# Designing an antibody Fv against a TIGR04540 family protein

The target is a TIGR04540 family protein from Tissierellia, or possibly one domain of it.

Target sequence: MITYYKNQIDLANSLKNIIDKYWAMEVDEEEFIKYLKQVAEKNKDLLYKEGDYTTTVRQKLGVKRLGLLTKILENS

Starting Fv, with VH and VL each numbered sequentially: VH: EVQLVESGGVLVKPGGSLKLSCAASGFTFSDYAMSWVRQTPEKRLEWVATINSRGTRKYYTDDVKGRFTVSRDNARNNLFLQMSHLRSEDTGIYYCSRTLGMIRLEFWGRGTTLTVSS VL: DIQMTQSPTSLSVSVGETVTITCRISENISFHLAWYQQKEGKSPQLLVYAADLLEDGVPSRFSGSGSGTQYSLKINSLQSEDFGNYYCQHNYRLPTTFGGGTKVEIK

Predicted complex (target, then binder):
Amino acid sequence: MITYYKNQIDLANSLKNIIDKYWAMEVDEEEFIKYLKQVAEKNKDLLYKEGDYTTTVRQKLGVKRLGLLTKILENS
Amino acid sequence: EVQLVESGGVLVKPGGSLKLSCAASGFTFSDYAMSWVRQTPEKRLEWVATINSRGTRKYYTDDVKGRFTVSRDNARNNLFLQMSHLRSEDTGIYYCSRTLGMIRLEFWGRGTTLTVSS
Amino acid sequence: DIQMTQSPTSLSVSVGETVTITCRISENISFHLAWYQQKEGKSPQLLVYAADLLEDGVPSRFSGSGSGTQYSLKINSLQSEDFGNYYCQHNYRLPTTFGGGTKVEIK
């Protein structure tokens, strides 16, 4: 799976897709968590701006996906 | 509007077999995992089975393994629970649920009542 | 299996009071806990998932909290439609299990 992205839209689309697959129980939770943590670490500048998620990530993911992402990243 | 309607619950003698159905509407059924959860006469909730969106992964609580089979028909928006070797402790209200992730039970149907009694 | 101890077993309360229901877990489940409400004669409904995230359409008077081995559901200014049974559920690993329930009834 790709863990480095060149732009915010590609990052956000990938995060949305993997979260949706996790919710559908199409991916293992261990692999899902490892992927999210890797992507967050490798793409900090695309994911965050001034301590908040970037507008593109917030808009593309929505409140529910963003809530799950935050929970997983805070429990690293 | 999400709707889940269970059917097929009846009185069955111990050792009997029965198939429950759940008709889903108001959402893209093939995008979601689905679960069966039962409620005992004492009002306890017990997870029974879960099936992923494609129907390729199936999970069961220990005391129903080998007796119950969960399945789905994504073309017809139906979830099924095939039960055999029924016991009195299988008595309860059976709910189907639209399921997310590690078995978060987002929406529940209205239930169908199974009674296993002599 | 993970043991779930829900307390209290029942509460008699008046409209407008604040209610706290606690779920204690035999091991650390991180944030993998959900709360459900079941009104008399109805199916359960999801209130809270991931310990403290509200499901869509759930009134803000409901809130979840906790971490590790202890979690709580709080109902601020209880309304008449809030009477019923409340259940916690861990979804940390299989089998997922529920607490024994808390009956919230009118005083």
């Amino acid at each position: 799976m790709i863990t480095y992205y060149k732009n915010q839209i590609d990052l956000a689309n990938s995060l949305k897709n993997i979260i949706d697959k996790y919710w559908a129980m199409e991916v293992d939770e261990e692999e899902f968590i490892k992927y999210l943590k890797q992507v967050a670490e490798k793409n900090k500048d695309l994911l965050y701006k001034e301590g908040d998620y970037t507008t593109t990530v917030r808009q593309k993911l929505g409140v529910k996906r963003l809530g799950l992402l935050t929970k997983i990243l805070e429990n690293s | 509007e999400v709707q889940l309607v269970e059917s097929g619950g009846v009185l069955v003698k111990p050792g009997g077999s029965l198939k429950l159905s759940c008709a889903a509407s108001g959402f893209t059924f093939s995008d979601y995992a689905m679960s069966w959860v039962r409620q005992t006469p004492e009002k306890r909730l017990e997870w029974v089975a879960t099936i992923n969106s494609r129907g390729t992964r199936k999970y069961y609580t220990d005391d129903v393994k080998g007796r119950f089979t969960v399945s789905r028909d994504n073309a017809r928006n139906n979830l099924f629970l095939q039960m055999s070797h029924l016991r009195s402790e299988d008595t309860g209200i059976y709910y189907c649920s639209r399921t997310l992730g590690m078995i978060r039970l987002e929406f529940w149907g209205r239930g169908t009542t199974l009674t296993v009694s002599s | 299996d993970i043991q779930m101890t829900q307390s209290p077993t029942s509460l008699s309360v008046s409209v407008g009071e604040t209610v706290t229901i606690t779920c204690r877990i035999s091991e650390n489940i991180s944030f993998h806990l959900a709360w459900y409400q079941q009104k008399e004669g109805k199916s359960p409904q999801l209130l809270v998932y991931a310990a403290d995230l509200l499901e869509d359409g759930v009134p803000s008077r409901f809130s979840g909290s906790g971490s590790g081995t202890q979690y709580s559901l709080k109902i601020n200014s209880l309304q008449s439609e809030d009477f019923g049974n409340y259940y916690c559920q861990h979804n940390y690993r299989l089998p997922t299990t529920f607490g024994g329930g808390t009956k919230v009834e009118i005083k």

Every structure and binding outcome here is predicted, and none is measured.

## Variant 1

Problem: VL Phe31 rests against target Lys71, Ile72 and Asn75, and VL Asp52 forms a salt bridge with that lysine. How does VL Phe31Tyr/Asp52Tyr look for binding?

Solution: Poor; predicted binding deteriorates sharply, and the starting design remains the parent. No reliable pose emerges. Losing the charge pair may matter, but either edit could be responsible.

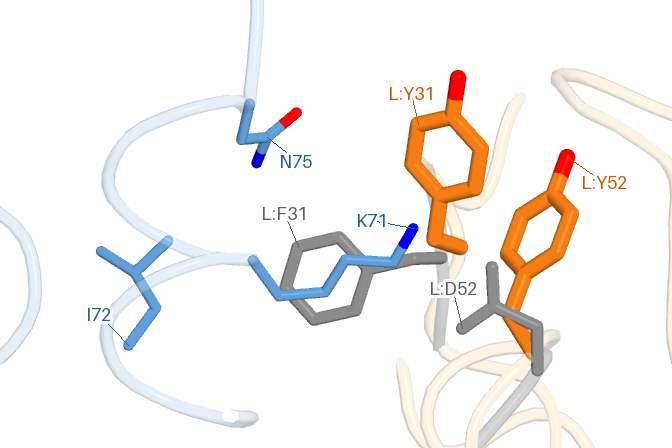
VL Phe31Tyr/Asp52Tyr, with old side chains gray, new ones orange, and target Lys71, Ile72 and Asn75 blue. In every panel, a dashed line is a polar contact in that particular model; only those that persist from model to model count as bonds in the text.

## Variant 2

Problem: VH Leu100 contacts target Trp23, VH Met102 grazes target Tyr22 and Glu29, VH Leu105 has no stable contact, and VL His32 hydrogen-bonds to target Glu29. True or false: VH Leu100Met/Met102Phe/Leu105Ala with VL His32Arg would outperform the parent.

Solution: True, it is predicted to bind better and becomes the parent. VH Met100 spans target Trp23 and Lys64, while VH Ala105 stays out of contact. Target Glu29 gains packing from VH Phe102 and a salt bridge from VL Arg32. These gains may outweigh VL Asp56 losing its packing and salt bridge with target Lys64, though no single edit can be credited.

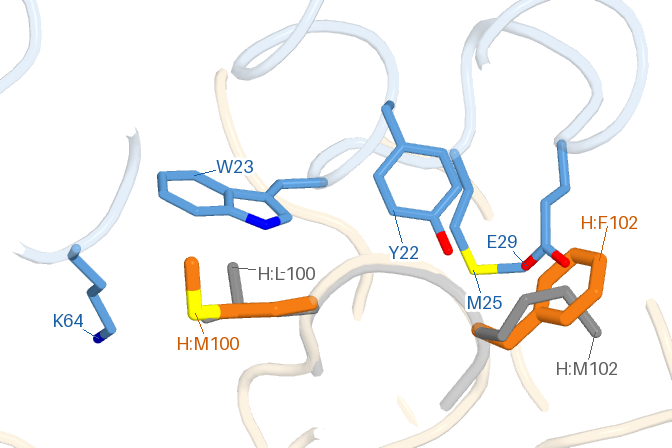
VH Leu100Met/Met102Phe with target Tyr22, Trp23, Met25, Glu29 and Lys64.

## Variant 3

Problem: VH Ser53 hydrogen-bonds to target Ala24 and Glu26, and VH Tyr59 lies against target Met25. VH Met100 touches target Trp23 and, like framework VL Tyr49, target Lys64. Could VH Ser53Lys/Tyr59Val/Met100Ile with VL Tyr49Glu give a tighter hold?

Solution: No, the modelled hold is far looser. The Fv cannot be placed reliably, perhaps because several contacts are disturbed at once, including those of two aromatic rings.

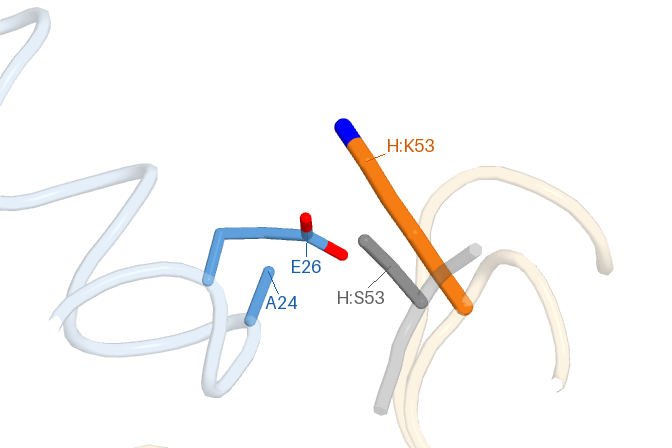
VH Ser53Lys with target Ala24 and Glu26.

## Variant 4

Problem: VH Asp31 only brushes target Ala24, as VL Ser30 does target Asn75. Is it true that VH Asp31Ser with VL Ser30Asn would leave binding unaffected?

Solution: Yes, predicted binding is essentially unaffected, and the parent stays. Both new residues make the same faint contacts, suggesting that these polar rim positions contribute little.

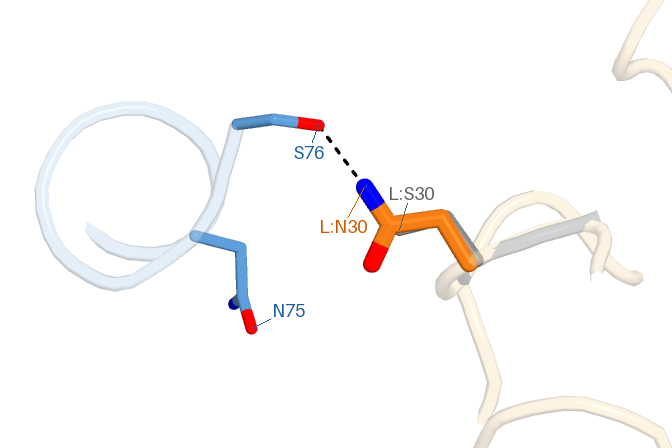
VL Ser30Asn with target Asn75 and Ser76.

## Variant 5

Problem: VH Asp31 grazes target Ala24, and VH Ile103 has no lasting contact. Can VH Asp31Ser/Ile103Ala be regarded as beneficial for engaging the target?

Solution: No, the pair is computed to be inconsequential and is not kept. The serine still grazes and the alanine stays clear, so trimming these side chains apparently costs little.

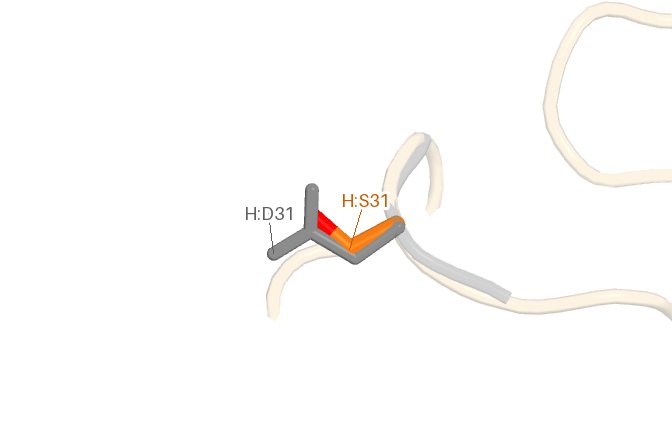
VH Asp31Ser, with no target residue near enough to draw.

## Variant 6

Problem: VH Asn52 sits against target Met25 and hydrogen-bonds to target Glu26, while VH Arg57 skims the target from Met25 to Asp28. How does VH Asn52Gly/Arg57Gly look for binding?

Solution: Poor; modelled binding deteriorates. VH Gly52 only brushes the target, and VH Gly57 loses touch. Glycine has no side chain to pack or hydrogen-bond with, and two of them may also loosen CDR-H2.

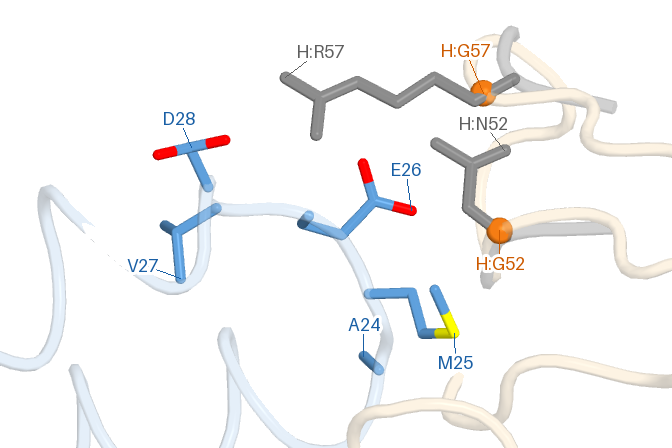
VH Asn52Gly/Arg57Gly with target Ala24 through Asp28.

## Variant 7

Problem: VH Arg54 meets target Glu26 through packing, a backbone hydrogen bond and a salt bridge. VH Arg104 grazes target Trp23. True or false: VH Arg54Lys/Arg104Val would outperform the parent.

Solution: True, it is expected to bind better, and both edits carry forward. VH Lys54 keeps the packing and backbone bond without the salt bridge, and VH Val104 makes no stable contact. VH Asn52 now packs against target Glu26, and VL Arg32 replaces VH Phe102 in packing against target Glu29. These shifts do not clearly explain the gain.

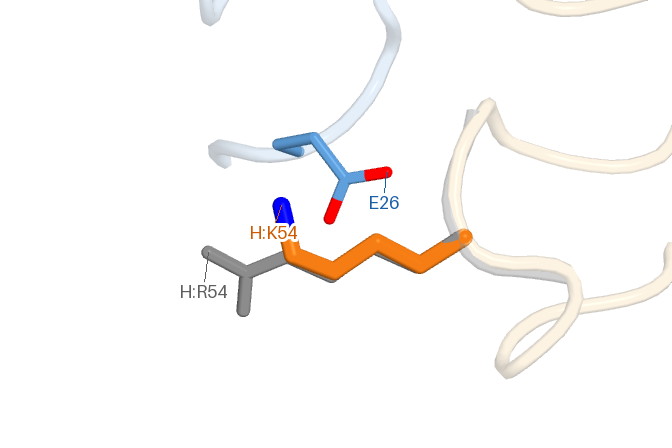
VH Arg54Lys with target Glu26.

## Variant 8

Problem: VH Asp31 lightly touches target Ala24, and VL Thr96 in CDR-L3 has no regular target partner. Could VH Asp31Ser with VL Thr96Ser tighten the hold?

Solution: No, the predicted hold stays similar, and the parent is retained. Neither serine adds a contact. Packing fades between VH Ile103 and target Met25 and between VL Leu53 and target Lys71, so both contacts may be dispensable.

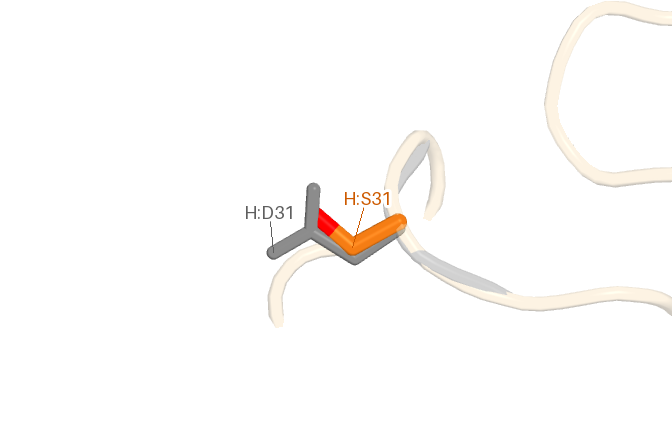
VH Asp31Ser, with no target residue within drawing range.

## Variant 9

Problem: VL Asp52 pairs with target Lys71, and VL Leu53 covers target Gly67 and Lys71. VH Asp31 and VL Asp56 brush target Ala24 and Lys64, respectively. Is it true that VH Asp31Tyr with VL Asp52Ser/Leu53Met/Asp56Ser would leave binding unaffected?

Solution: No, binding is predicted to drop. At target Lys71, VL Ser52 offers only a hydrogen bond, and VL Met53 retains just target Gly67. VH Tyr31 remains marginal, and VL Ser56 loses contact. Removing negative charge opposite two target lysines is a plausible cause.

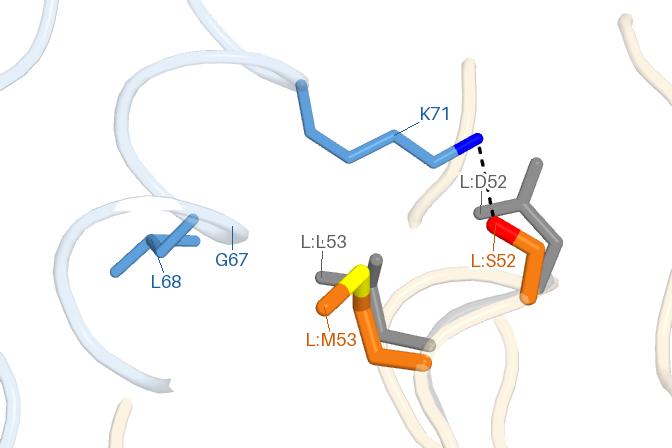
VL Asp52Ser/Leu53Met with target Gly67, Leu68 and Lys71.

## Variant 10

Problem: Neither VH Lys58 nor VL Ser30 consistently touches the target in this parent. Can VH Lys58Ile with VL Ser30Asn be regarded as beneficial?

Solution: No, the pair is inconsequential in the prediction and is dropped. VH Ile58 stays clear, VL Asn30 just reaches target Asn75, and VH Asn52 loses its packing against target Glu26. Both edits are probably too peripheral to matter.

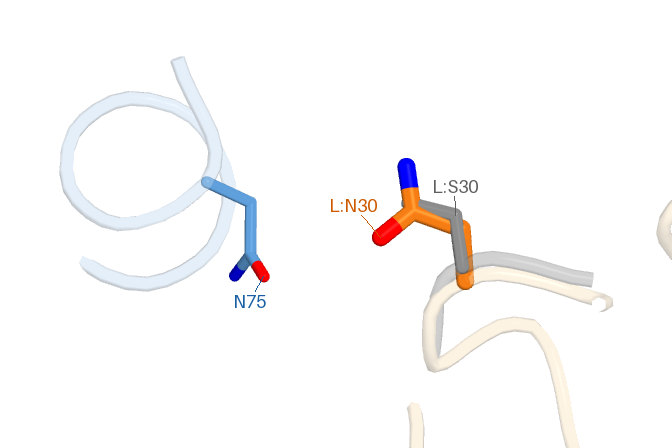
VL Ser30Asn with target Asn75.

## Variant 11

Problem: VH Ala33 nestles against target Ala24 and Met25, and VL Leu53 against target Gly67 and Lys71. How does VH Ala33Pro with VL Leu53Phe look for binding?

Solution: Poor; computed binding falls steeply. Both replacements keep those contacts, and the proline adds target Trp23. However, VH Met100 loses target Trp23 and Lys64, and VH Asn52 stops packing against target Glu26. The rigid proline or the bulkier phenylalanine may shift how the Fv sits.

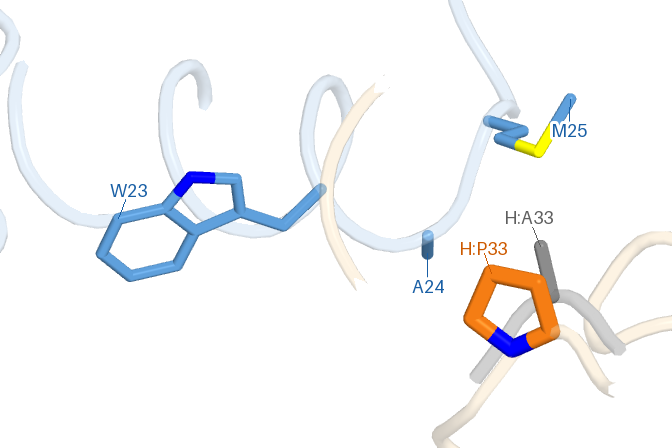
VH Ala33Pro with target Trp23, Ala24 and Met25.

## Variant 12

Problem: VL Phe31 lies against target Lys71 and Asn75, while VL Asp56 grazes target Lys64. True or false: VL Phe31Tyr/Asp56Asn would outperform the parent.

Solution: False, the two are predicted to tie, so the parent stays. Both new residues reproduce the old contacts, although VL Arg32 loses its packing against target Glu29. The added hydroxyl seems tolerated, which points to VL Asp52Tyr as the trouble in variant 1, albeit on a different parent.

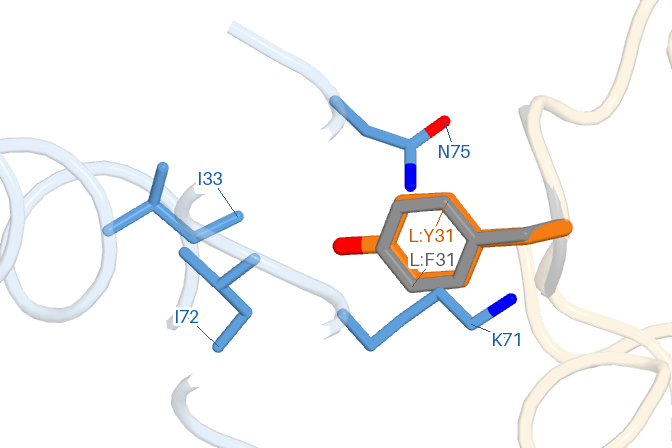
VL Phe31Tyr with target Ile33, Lys71, Ile72 and Asn75.

## Variant 13

Problem: VL Phe31 contacts target Lys71 and Asn75, and VL Leu53 contacts target Gly67 and Lys71. Could VL Phe31Tyr/Leu53Phe give a tighter hold?

Solution: No, a looser hold is expected. Both rings keep those partners, and VL Arg32 again loses its packing against target Glu29. Comparison with variant 12 implicates VL Leu53Phe. The contacts do not show why, but a stiff ring may fit this helix surface less well than leucine.

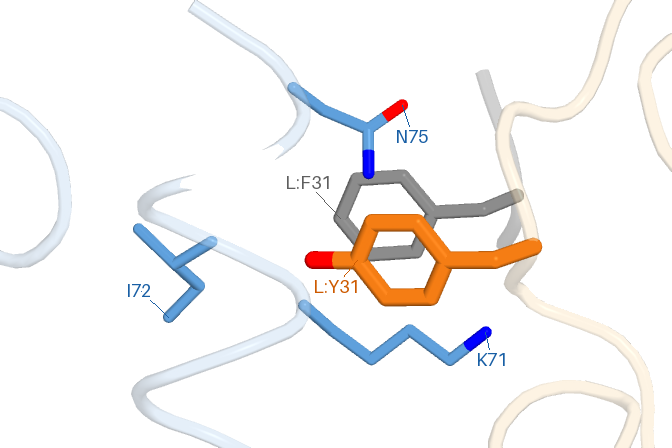
VL Phe31Tyr with target Lys71, Ile72 and Asn75.

## Variant 14

Problem: VH Ser53 makes backbone hydrogen bonds with target Ala24 and Glu26, plus a side-chain bond to the latter. VL Leu53 covers target Gly67 and Lys71. Is it true that VH Ser53Lys with VL Leu53Gln would leave binding unaffected?

Solution: No, predicted binding drops heavily. VH Lys53 keeps the backbone bonds and packs against both partners but lacks the hydroxyl's bond, while VL Gln53 scarcely reaches the helix. VH Lys54 gains a salt bridge with target Glu26, which apparently cannot offset the lost hydrogen bond and hydrophobic packing.

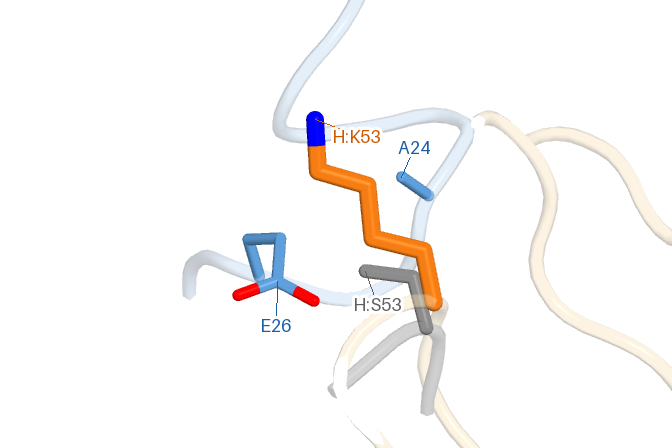
VH Ser53Lys with target Ala24 and Glu26.

## Variant 15

Problem: In this parent, VH Ile103 leans on target Met25, and VL Thr96 has no stable contact. Can VH Ile103Ala with VL Thr96Ser be regarded as beneficial?

Solution: Yes, the pair is predicted to be beneficial, and this variant becomes the parent. Neither new residue touches the target steadily, and VL Arg32 and VL Leu53 lose packing against target Glu29 and Lys71, respectively. The contacts leave the gain unexplained. Each edit appears earlier in a tie, so context may matter.

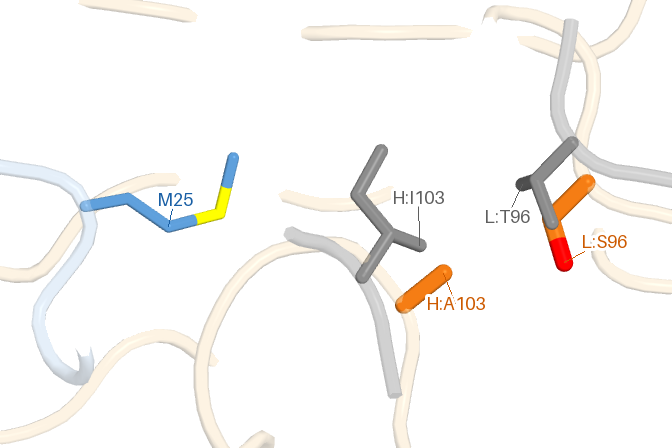
VH Ile103Ala and VL Thr96Ser with target Met25.

## Variant 16

Problem: VH Asn52 packs against target Met25 and Glu26 and hydrogen-bonds to the latter. VL Arg32 forms a salt bridge with target Glu29. How does VH Asn52Arg with VL Arg32Lys look for binding?

Solution: Poor; modelled binding deteriorates greatly. VL Lys32 keeps the salt bridge. VH Arg52 keeps the packing but trades the bond to target Glu26 for one to the backbone of target Met25. Together with variant 6, this suggests that asparagine's size and bonding geometry suit the site, though neither variant isolates it.

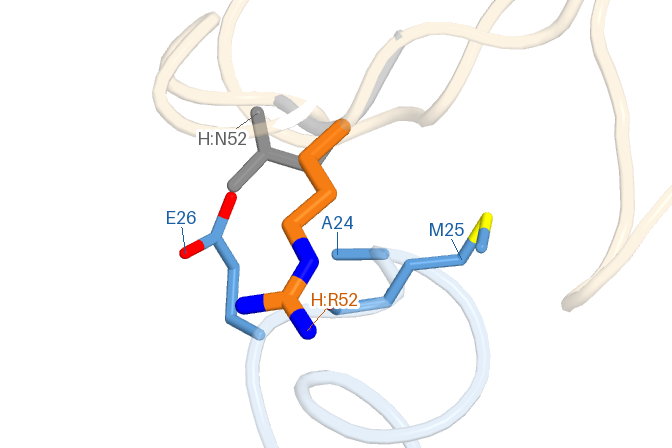
VH Asn52Arg with target Ala24, Met25 and Glu26.

## Variant 17

Problem: VH Ser53 hydrogen-bonds to target Ala24 and Glu26, and VH Gly101 bonds backbone to backbone with target Trp23. VL Arg32 pairs with target Glu29, and VL Asp56 brushes target Lys64. True or false: VH Ser53Ala/Gly101Ser with VL Arg32Asn/Asp56Glu would outperform the parent.

Solution: False, it is predicted to underperform by a wide margin. VH Ala53 keeps the backbone bonds but not the hydroxyl's, and VH Ser101 gives up its backbone bond to rest against target Tyr22. VL Asn32 cannot form a salt bridge, and VL Glu56 has no steady partner. The combined polar losses probably explain the fall.

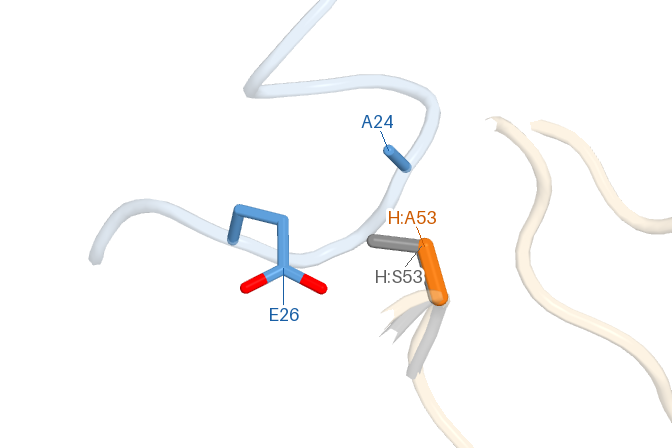
VH Ser53Ala with target Ala24 and Glu26.

## Variant 18

Problem: VH Lys54 meets target Glu26 through packing and a backbone hydrogen bond, and VH Glu106 forms a salt bridge with target Lys64. Could VH Lys54Arg/Glu106Trp tighten the hold?

Solution: No, the computed hold is much looser. VH Arg54 regains its salt bridge, while VH Trp106 swaps a charge pair for packing against target Trp23 and Lys64. VH Met100, VH Phe102 and VL Ala50 lose packing against target Lys64, Met25 and Lys71, respectively. Since earlier parents carry the arginine, the bulky, uncharged tryptophan is the likelier cause.

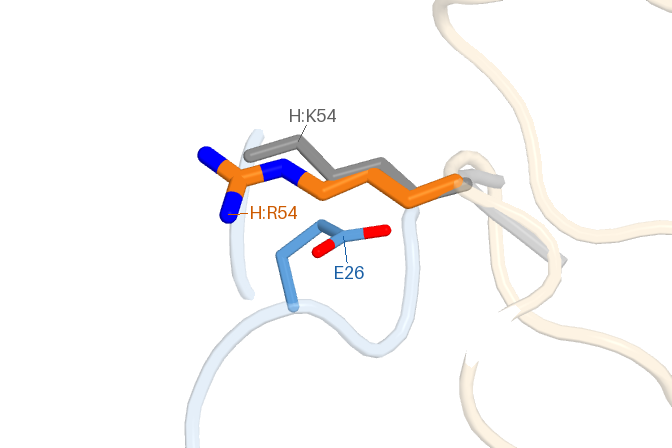
VH Lys54Arg with target Glu26.

## What this target wants from a binder

The best design is variant 15, predicted to bind far better than the start, with a confidently modelled interface. It carries VH Arg54Lys/Leu100Met/Met102Phe/Ile103Ala/Arg104Val/Leu105Ala and VL His32Arg/Thr96Ser.

Final sequence: VH: EVQLVESGGVLVKPGGSLKLSCAASGFTFSDYAMSWVRQTPEKRLEWVATINSKGTRKYYTDDVKGRFTVSRDNARNNLFLQMSHLRSEDTGIYYCSRTMGFAVAEFWGRGTTLTVSS VL: DIQMTQSPTSLSVSVGETVTITCRISENISFRLAWYQQKEGKSPQLLVYAADLLEDGVPSRFSGSGSGTQYSLKINSLQSEDFGNYYCQHNYRLPSTFGGGTKVEIK

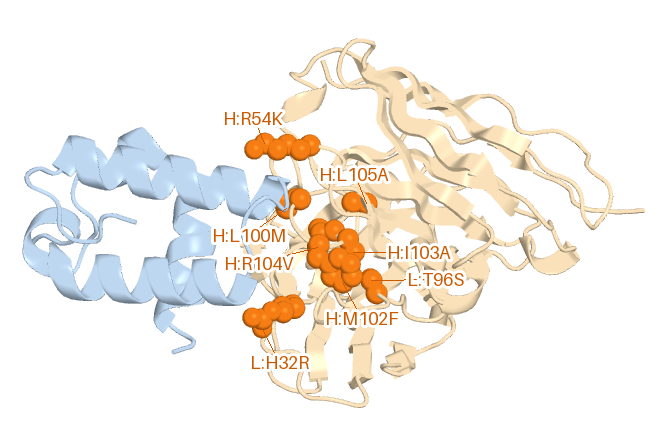
The final complex, with the target pale blue, the Fv pale orange and side chains that differ from the start as orange spheres.

Along target Trp23 to Glu26, the predictions favor compact residues and hydrogen bonds: VH Ala33, Asn52, Ser53 and Gly101. VH Thr50, Tyr59 and Phe102 pack around target Met25, and the flexible, hydrophobic VH Met100 spans target Trp23 and Lys64.

They also favor complementary charges: VL Arg32 for target Glu29, VH Glu106 and VL Glu55 for target Lys64, and VL Asp52 for target Lys71. A salt bridge to target Glu26 appears unnecessary. From target Gly67 to Asn75, they favor leucine at VL position 53 and accept either phenylalanine or tyrosine at VL position 31.

The predictions disfavor variants with long basic residues at VH positions 52 or 53, proline at VH position 33, or aromatic rings replacing salt-bridging acids or VL Leu53. Because every variant combines edits, these preferences for individual positions remain inferences.